Researcher: Which surface does this 64-residue minibinder cover on its target, a phage tail assembly chaperone-like domain-containing protein from Flavobacterium?

Target: MYKGSYSEDGTYTGFYVEGIHENIPQPNIELTEDEWHQALSKNYKVVNGKHTYSSFIQNQEEILSNLRITRNLLLAESDWTQLEDSPLSEDKKDEWKNYREELRDLTNLDNLTNIIWPLKPL

Starting binder: SELEREFIRLARRADGRIGRFFMRRMRRIIDLYADEDDEEDDEEMLFALRMLENSLLAAILEQQ

Modelled complex:
């Protein structure tokens, strides 16, 4: 029987097996073998007495990485609008410049869960 | 790695059944990360091995 002890914020603090460890700290939860191995990583916590995938920091890093990839593609697609010999009017060139600035600013947001992508100029 | 060697040394101090149990678990962790070249996976492996080592140490202390 696999067990994991945890702190008040749900962070696992120790890993135990009945039949090997006699003294298992409280509070603890029962885990399957696979859950016990998962819990050795930073990606899981105890939430409402349950072994829960809770990789907030890793999730934010994945979100940021994907955001950067998409942003860089959109910037690359619009590089031509900023060339000195681009056929765009100055007004249209400024619209694309603002679009590109908004793209760059997306990675500076404090909350990455509800990103609104700027619309390309017409 | 140094953590693997330390882990093996500690497992040998445990009762034979307990030592074998923890050695199998260490191998499972290492195998999980063995095909990855990413340095972030190395850090996750070392974290998992350290947490496993803490569990092993607790078992050794209870055998006394």
């Amino acid at each position: 029987m696999y067990k994991g002890s945890y702190s008040e914020d749900g962070t696992y603090t120790g890993f135990y097996v009945e039949g090997i460890h006699e003294n298992i700290p409280q509070p603890n939860i029962e885990l399957t073998e696979d859950e016990w191995h998962q819990a050795l990583s930073k990606n899981y916590k105890v939430v409402n007495g349950k072994h829960t995938y809770s990789s907030f920091i890793q999730n934010q890093e994945e979100i940021l990485s994907n955001l950067r990839i998409t942003r860089n593609l959109l910037l690359a697609e619009s590089d031509w609008t900023q060339l000195e010999d681009s056929p765009l009017s100055e007004d249209k060139k400024d619209e694309w410049k603002n679009y590109r600035e908004e793209l760059r600013d997306l990675t500076n947001l404090d909350n990455l869960t509800n990103i609104i992508w700027p619309l390309k100029p017409l | 790695s140094e953590l693997e060697r330390e882990f093996i040394r500690l497992a040998r101090r445990a009762d034979g059944r307990i030592g074998r149990f923890f050695m199998r678990r260490m191998r499972r962790i290492i195998d999980l990360y063995a095909d990855e070249d990413d340095e972030e996976d190395d850090e996750e492996m070392l974290f998992a091995l350290r947490m496993l080592e803490n569990s092993l140490l607790a078992a050794i202390l209870e055998q006394q």

Modeller: Its second and third helices cover the target's strand residues Y2, F15 and V17, the loop from G19 to N23, and a largely helical stretch from E33 to K42. All structures and binding outcomes here come from computed predictions, not measurements.

Researcher: What happens to binding in the R28I/L52M/S55P mutant?

Modeller: It likely drops sharply, and no reliable pose emerges. Binder R28 forms salt bridges with target E33 and D34, L52 rests on target W36, and S55 hydrogen-bonds to target F15 and H21. Isoleucine has no charge and proline could distort the third helix, but the three effects cannot be separated.

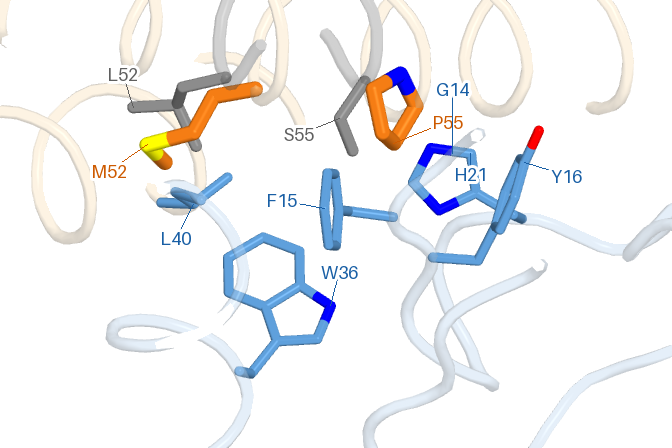
S55P and L52M overlaid on the earlier pose near target F15, H21 and W36, with old side chains gray, new ones orange and target residues blue. Dashes in these pictures mark polar contacts in a single prediction; the discussion ignores those that don't recur across predictions.

Researcher: Would F21Y/F22S/E62A be a step backward?

Modeller: Yes, a large predicted one, with placement uncertain. Binder F21 nestles against target Y2, V17 and I20, while F22 only grazes the target loop. Alanine lacks the carboxylate that binder E62 offers the backbone of target E22 and N23, which may contribute.

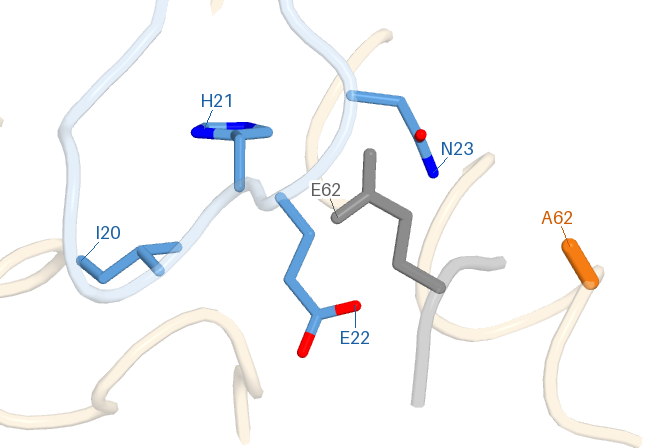
E62A overlaid on the earlier pose beside target H21, E22 and N23.

Researcher: If F21S/I29F/A59Y were made, would binding suffer?

Modeller: Yes, badly, in a prediction that finds no convincing arrangement. Serine gives up the binder's ring against target V17 and I20. The new aromatics might also crowd target L40 and H21, which binder I29 and A59 respectively touch.

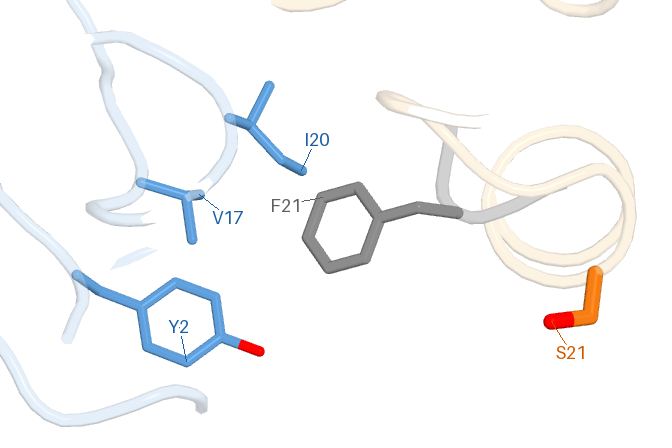
F21S overlaid on the earlier pose near target Y2, V17 and I20.

Researcher: Imagine a mutant differing only by R25V/F47Y/M51R. How would its affinity compare?

Modeller: It is predicted to be higher, so this becomes the working design. Binder M51 merely leans on target F15, whereas R51 also reaches L40 and hydrogen-bonds to the backbone of target Y12, A39, L40 and S41. Arginine's several donors suit such a cluster of carbonyls. Binder V25 trades arginine's links to target Y2, E33 and H37 for contact with W36, and Y47 keeps target S41 and K42 but leaves L40. The credit belongs to the set.

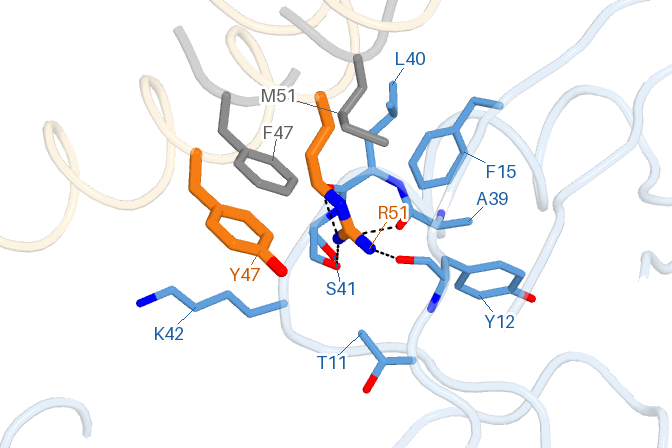
M51R and F47Y among target Y12, F15, A39, L40, S41 and K42.

Researcher: I need a binder at least as good as the working design. Does E36L/A58Q/E62D clear that bar?

Modeller: No, it is predicted to fall far short, without a dependable pose. Binder E36 has no steady contact and A58 only brushes target H21. At binder position 62, aspartate keeps the charge but may be too short to reach target E22 and N23.

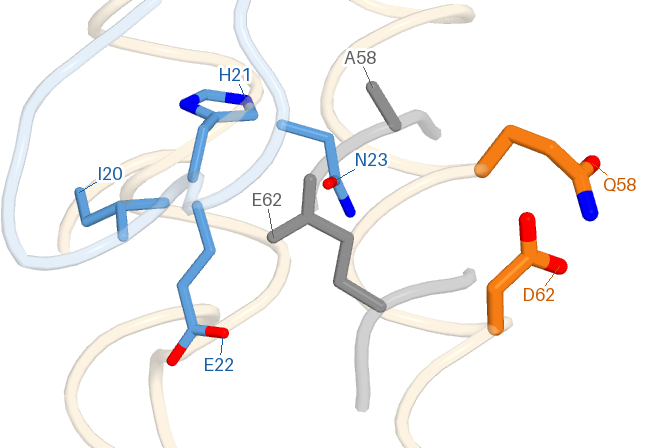
E62D and A58Q overlaid on the earlier pose near target H21, E22 and N23.

Researcher: What does F21W/R28E/I29V do to binding?

Modeller: It likely weakens it greatly, leaving the pose unresolved. Binder I29 hardly touches the target now, but tryptophan may overfill the space F21 occupies, which now includes target W36. R28E also replaces a salt bridge to target D34 with a potential repulsion.

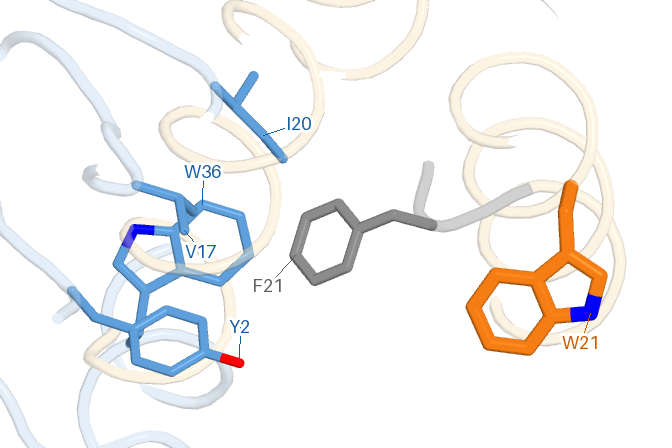
F21W overlaid on the earlier pose among target Y2, V17, I20 and W36.

Researcher: Would A58N set this binder back?

Modeller: No, the prediction is more like standing still, and the working design is unchanged. Alanine skims target H21, and asparagine skims both H21 and Y16, apparently too lightly to matter.

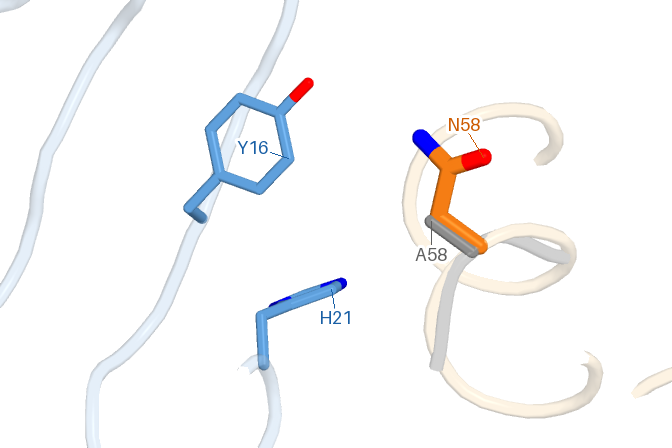
A58N beside target Y16 and H21.

Researcher: Would binding suffer with R17T/I18Y/A48Y?

Modeller: Yes, heavily, by a prediction that cannot place the binder reliably. Threonine probably cannot reach the target G19 backbone as binder R17 does. Binder I18 and A48 sit against target I20 and L40 respectively, where tyrosines may be too bulky.

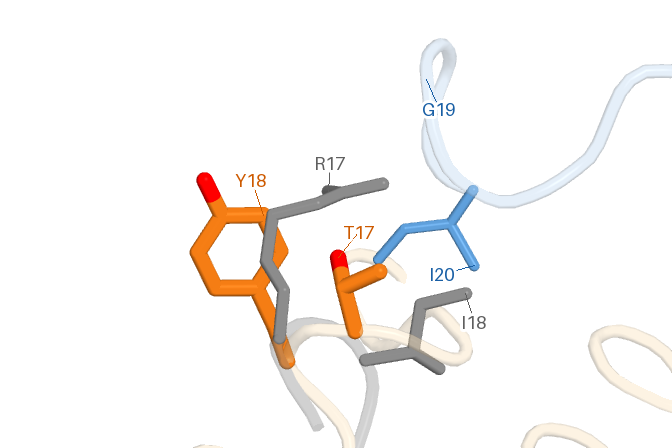
R17T and I18Y overlaid on the earlier pose beside target G19 and I20.

Researcher: Suppose the only differences are I18D/L52H/A58G. How does affinity compare?

Modeller: It is expected to be much lower, with no trustworthy pose. Binder I18 covers target I20, and L52 covers target W36 and L40, so polar replacements plausibly spoil two greasy contacts. Glycine could also loosen the third helix.

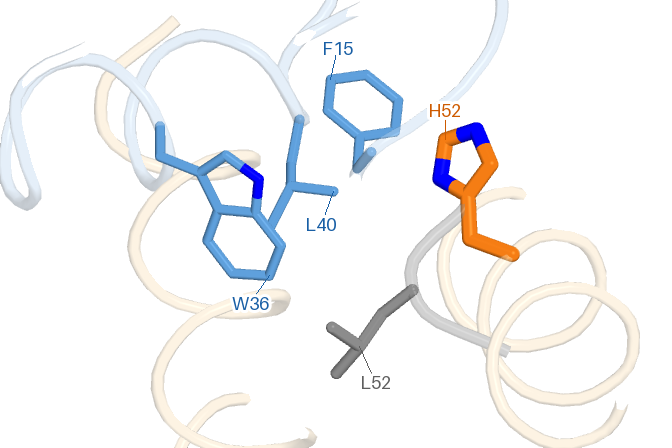
L52H overlaid on the earlier pose near target F15, W36 and L40.

Researcher: Is A59E at least as good as the working design?

Modeller: No, this substitution alone gives far weaker predicted binding and no settled pose. Binder A59 lies against target H21. A longer, charged side chain probably does not fit there.

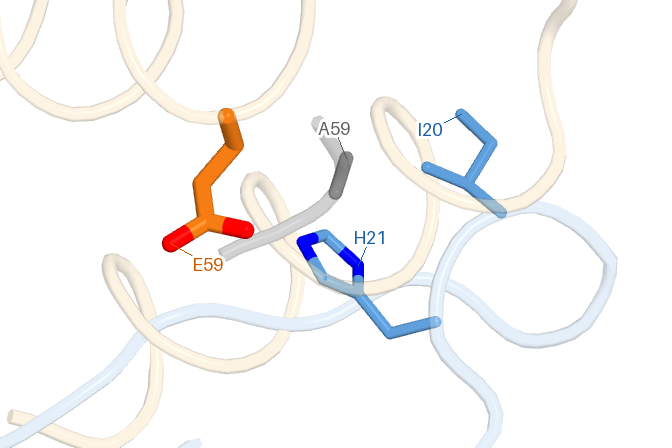
A59E overlaid on the earlier pose beside target I20 and H21.

Researcher: What happens to binding with E4R/L32K/D35G?

Modeller: It likely goes up, and all three carry into the working design. The contacts explain little: none of the old residues holds the target steadily, and only binder K32 now brushes it, at S41. Elsewhere, binder V25 gains target H37 and L52 loses target L40. A less negative binder may suit this acidic target, or glycine may relax the binder's loop.

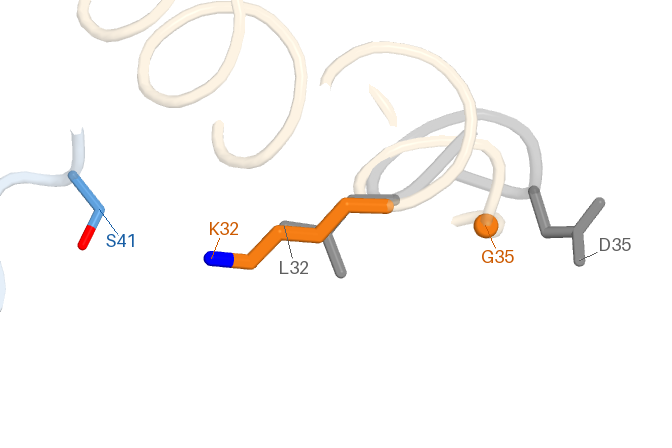
L32K and D35G shown with target S41.

Researcher: Would Y47Q/R51W/S55T be a step backward?

Modeller: Yes, predicted binding worsens greatly and the pose is unclear. Tryptophan cannot reproduce binder R51's network of backbone hydrogen bonds. Glutamine removes the ring against target S41 and K42, and threonine's extra methyl may crowd target F15 or H21.

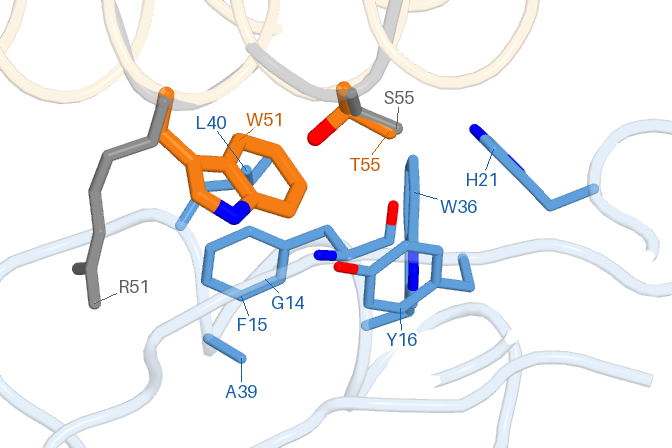
R51W and S55T overlaid on the earlier pose near target F15, H21 and L40.

Researcher: If F21Y/R51K/E62R were made, would binding suffer?

Modeller: Yes, severely in the prediction, with no credible docking. Lysine retains binder R51's charge but lacks its broad fan of donors. Tyrosine adds a hydroxyl near target V17 and I20, and arginine reverses the charge facing the target's E22 loop. Any of these could matter.

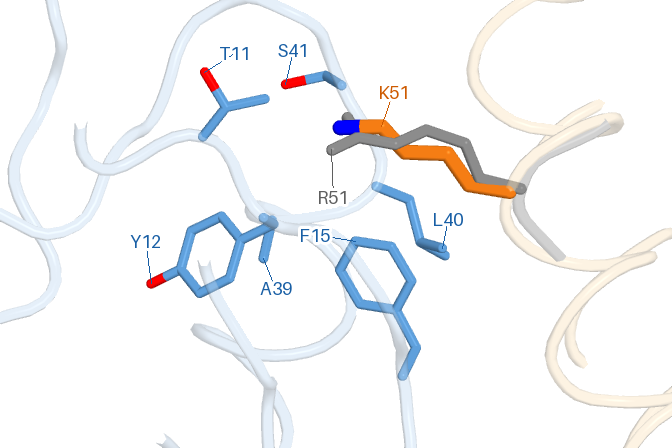
R51K overlaid on the earlier pose near target Y12, A39, L40 and S41.

Researcher: Imagine R51I on its own. How would affinity compare?

Modeller: Predicted affinity is much lower. Isoleucine still touches target F15 and L40, but the hydrogen bonds to target Y12, A39, L40 and S41 disappear. Binder Y47 picks up target L40, while F21 loses target Y2. This isolates the arginine's value and suggests that nonpolar contact cannot replace its polar tip.

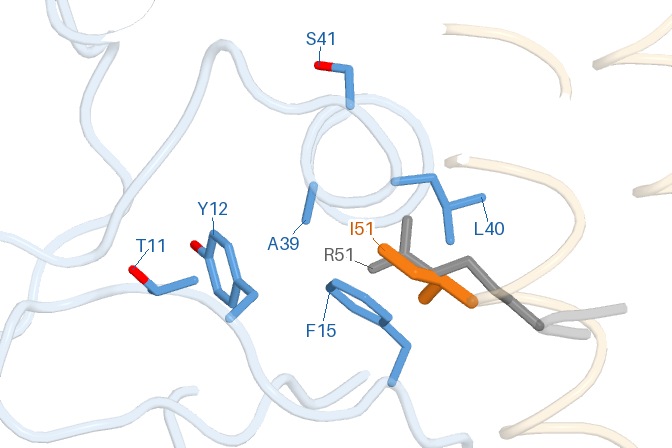
R51I among target Y12, F15, A39, L40 and S41.

Researcher: Does E62L match or beat the working design?

Modeller: No, it is predicted to fall short. Leucine lies against target H21 and E22 as glutamate does, but cannot hydrogen-bond to the backbone of E22 and N23. Those bonds probably account for the difference.

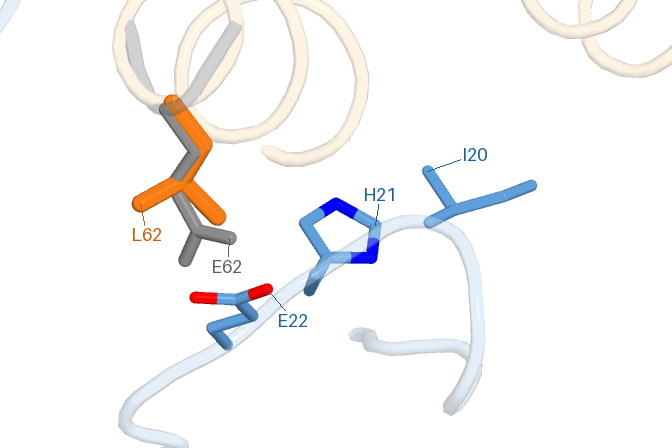
E62L near target I20, H21 and E22, with the old binder overlaid on the new pose.

Researcher: What becomes of binding in V25R/Y47F/R51M?

Modeller: It likely falls steeply, and the binder has no assured position. This restores three starting residues, giving up binder V25's contacts with target W36 and H37 along with R51's hydrogen bonds. Given R51I, losing that arginine is a plausible cause.

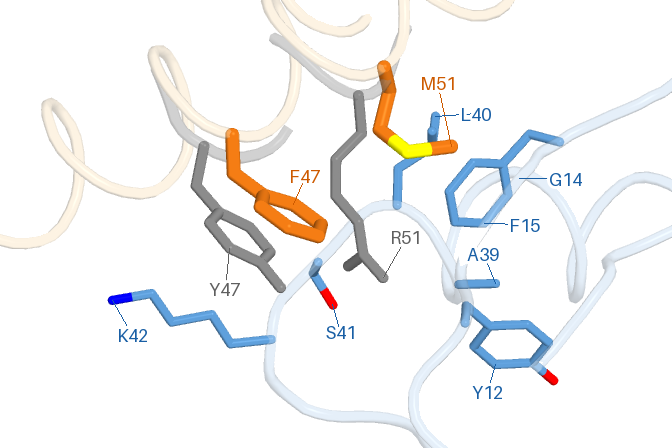
R51M and Y47F overlaid on the earlier pose near target F15, L40, S41 and K42.

Researcher: Would I18T/F21Y/Y33F move the binder backward?

Modeller: Yes, a long way, as modelled. Binder T18 only grazes target I20, and Y21 keeps target V17 and I20 but loses Y2 and W36. Binder F33 drops a faint touch on target S41, and S55 loses a hydrogen bond to target H21. Although binder L52 gains target W36, the nonpolar fit looks poorer overall.

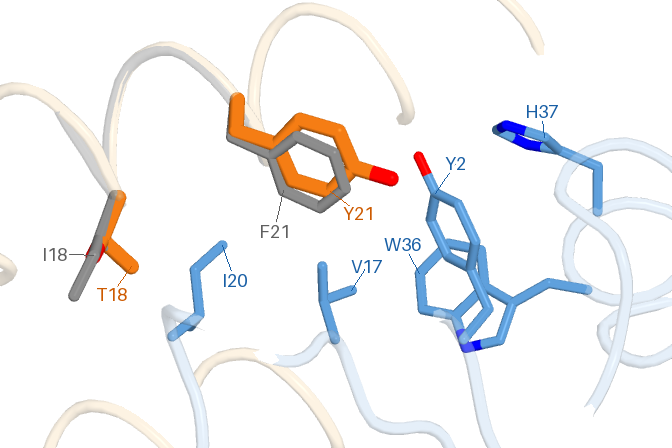
F21Y and I18T near target Y2, V17, I20 and W36, with the old binder overlaid on the new pose.

Researcher: If A58N were made in the present working design, would binding suffer?

Modeller: No, predicted binding improves, and the substitution is kept. Where alanine brushes target H21, asparagine meets target I69. Binder R13 gains a salt bridge to target E77, and binder Y47 touches target F56 and hydrogen-bonds to the target's E62, while the binder's own E62 stops packing against target E22. The same substitution is neutral before E4R/L32K/D35G, so the gain may reflect that background or a different predicted placement of the target's later helix.

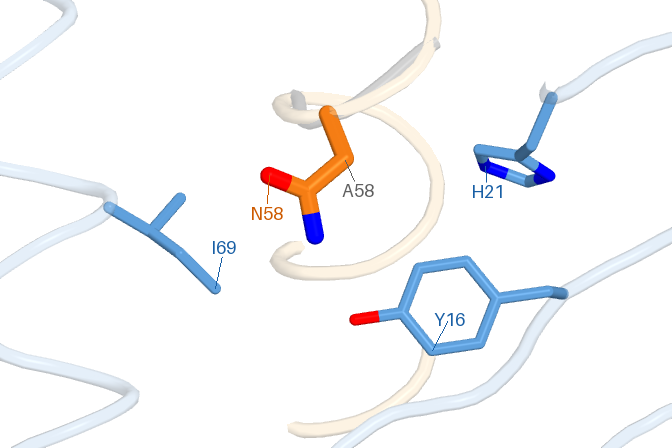
A58N with target Y16, H21 and I69, with the old binder overlaid on the new pose.

Researcher: Which design comes out best overall?

Modeller: That one, carrying E4R/R25V/L32K/D35G/F47Y/M51R/A58N. Its interface is confidently modelled, and its predicted binding is far better than the starting binder's.

Final binder: SELRREFIRLARRADGRIGRFFMRVMRRIIDKYAGEDDEEDDEEMLYALRRLENSLLNAILEQQ

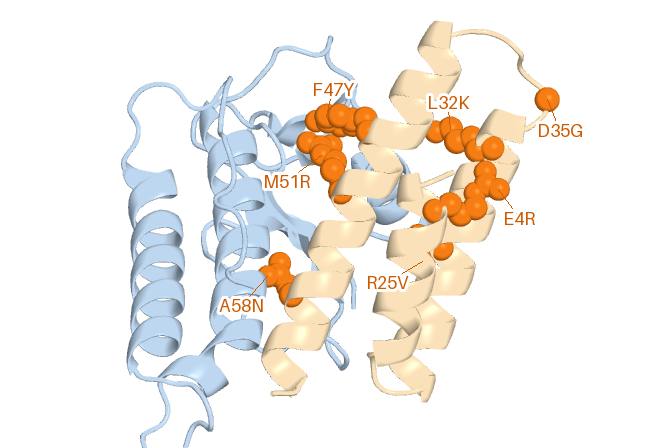
The final complex, with the target pale blue, the binder pale orange and side chains that differ from the start as orange spheres.

Researcher: What does this target want from a binder?

Modeller: Single substitutions give the clearest evidence. The predictions favor arginine at binder position 51, bonding to the backbone of target Y12 and A39 through S41, glutamate at 62 for the backbone of target E22 and N23, and a small alanine at 59 against target H21. Asparagine at 58 helps in one background only.

Combined substitutions suggest, less firmly, keeping binder F21 in the patch of target Y2, V17, I20 and W36, with nonpolar I18, V25, A48 and L52 covering target I20, W36 and L40. They also favor binder R28 facing target D34, Y47 against target S41 and K42, and S55 bonding to the target F15 backbone. The final model extends the third helix's contacts to target N66, I69 and L73, though binder N54, L57 and L61 are untested there.

The predictions argue against exchanging the hydrogen-bonding residues at binder 51 and 62 for greasy ones, or putting a long, charged side chain at 59. More tentatively, they disfavor replacing binder F21, even with another aromatic, and placing polar groups on the nonpolar contacts.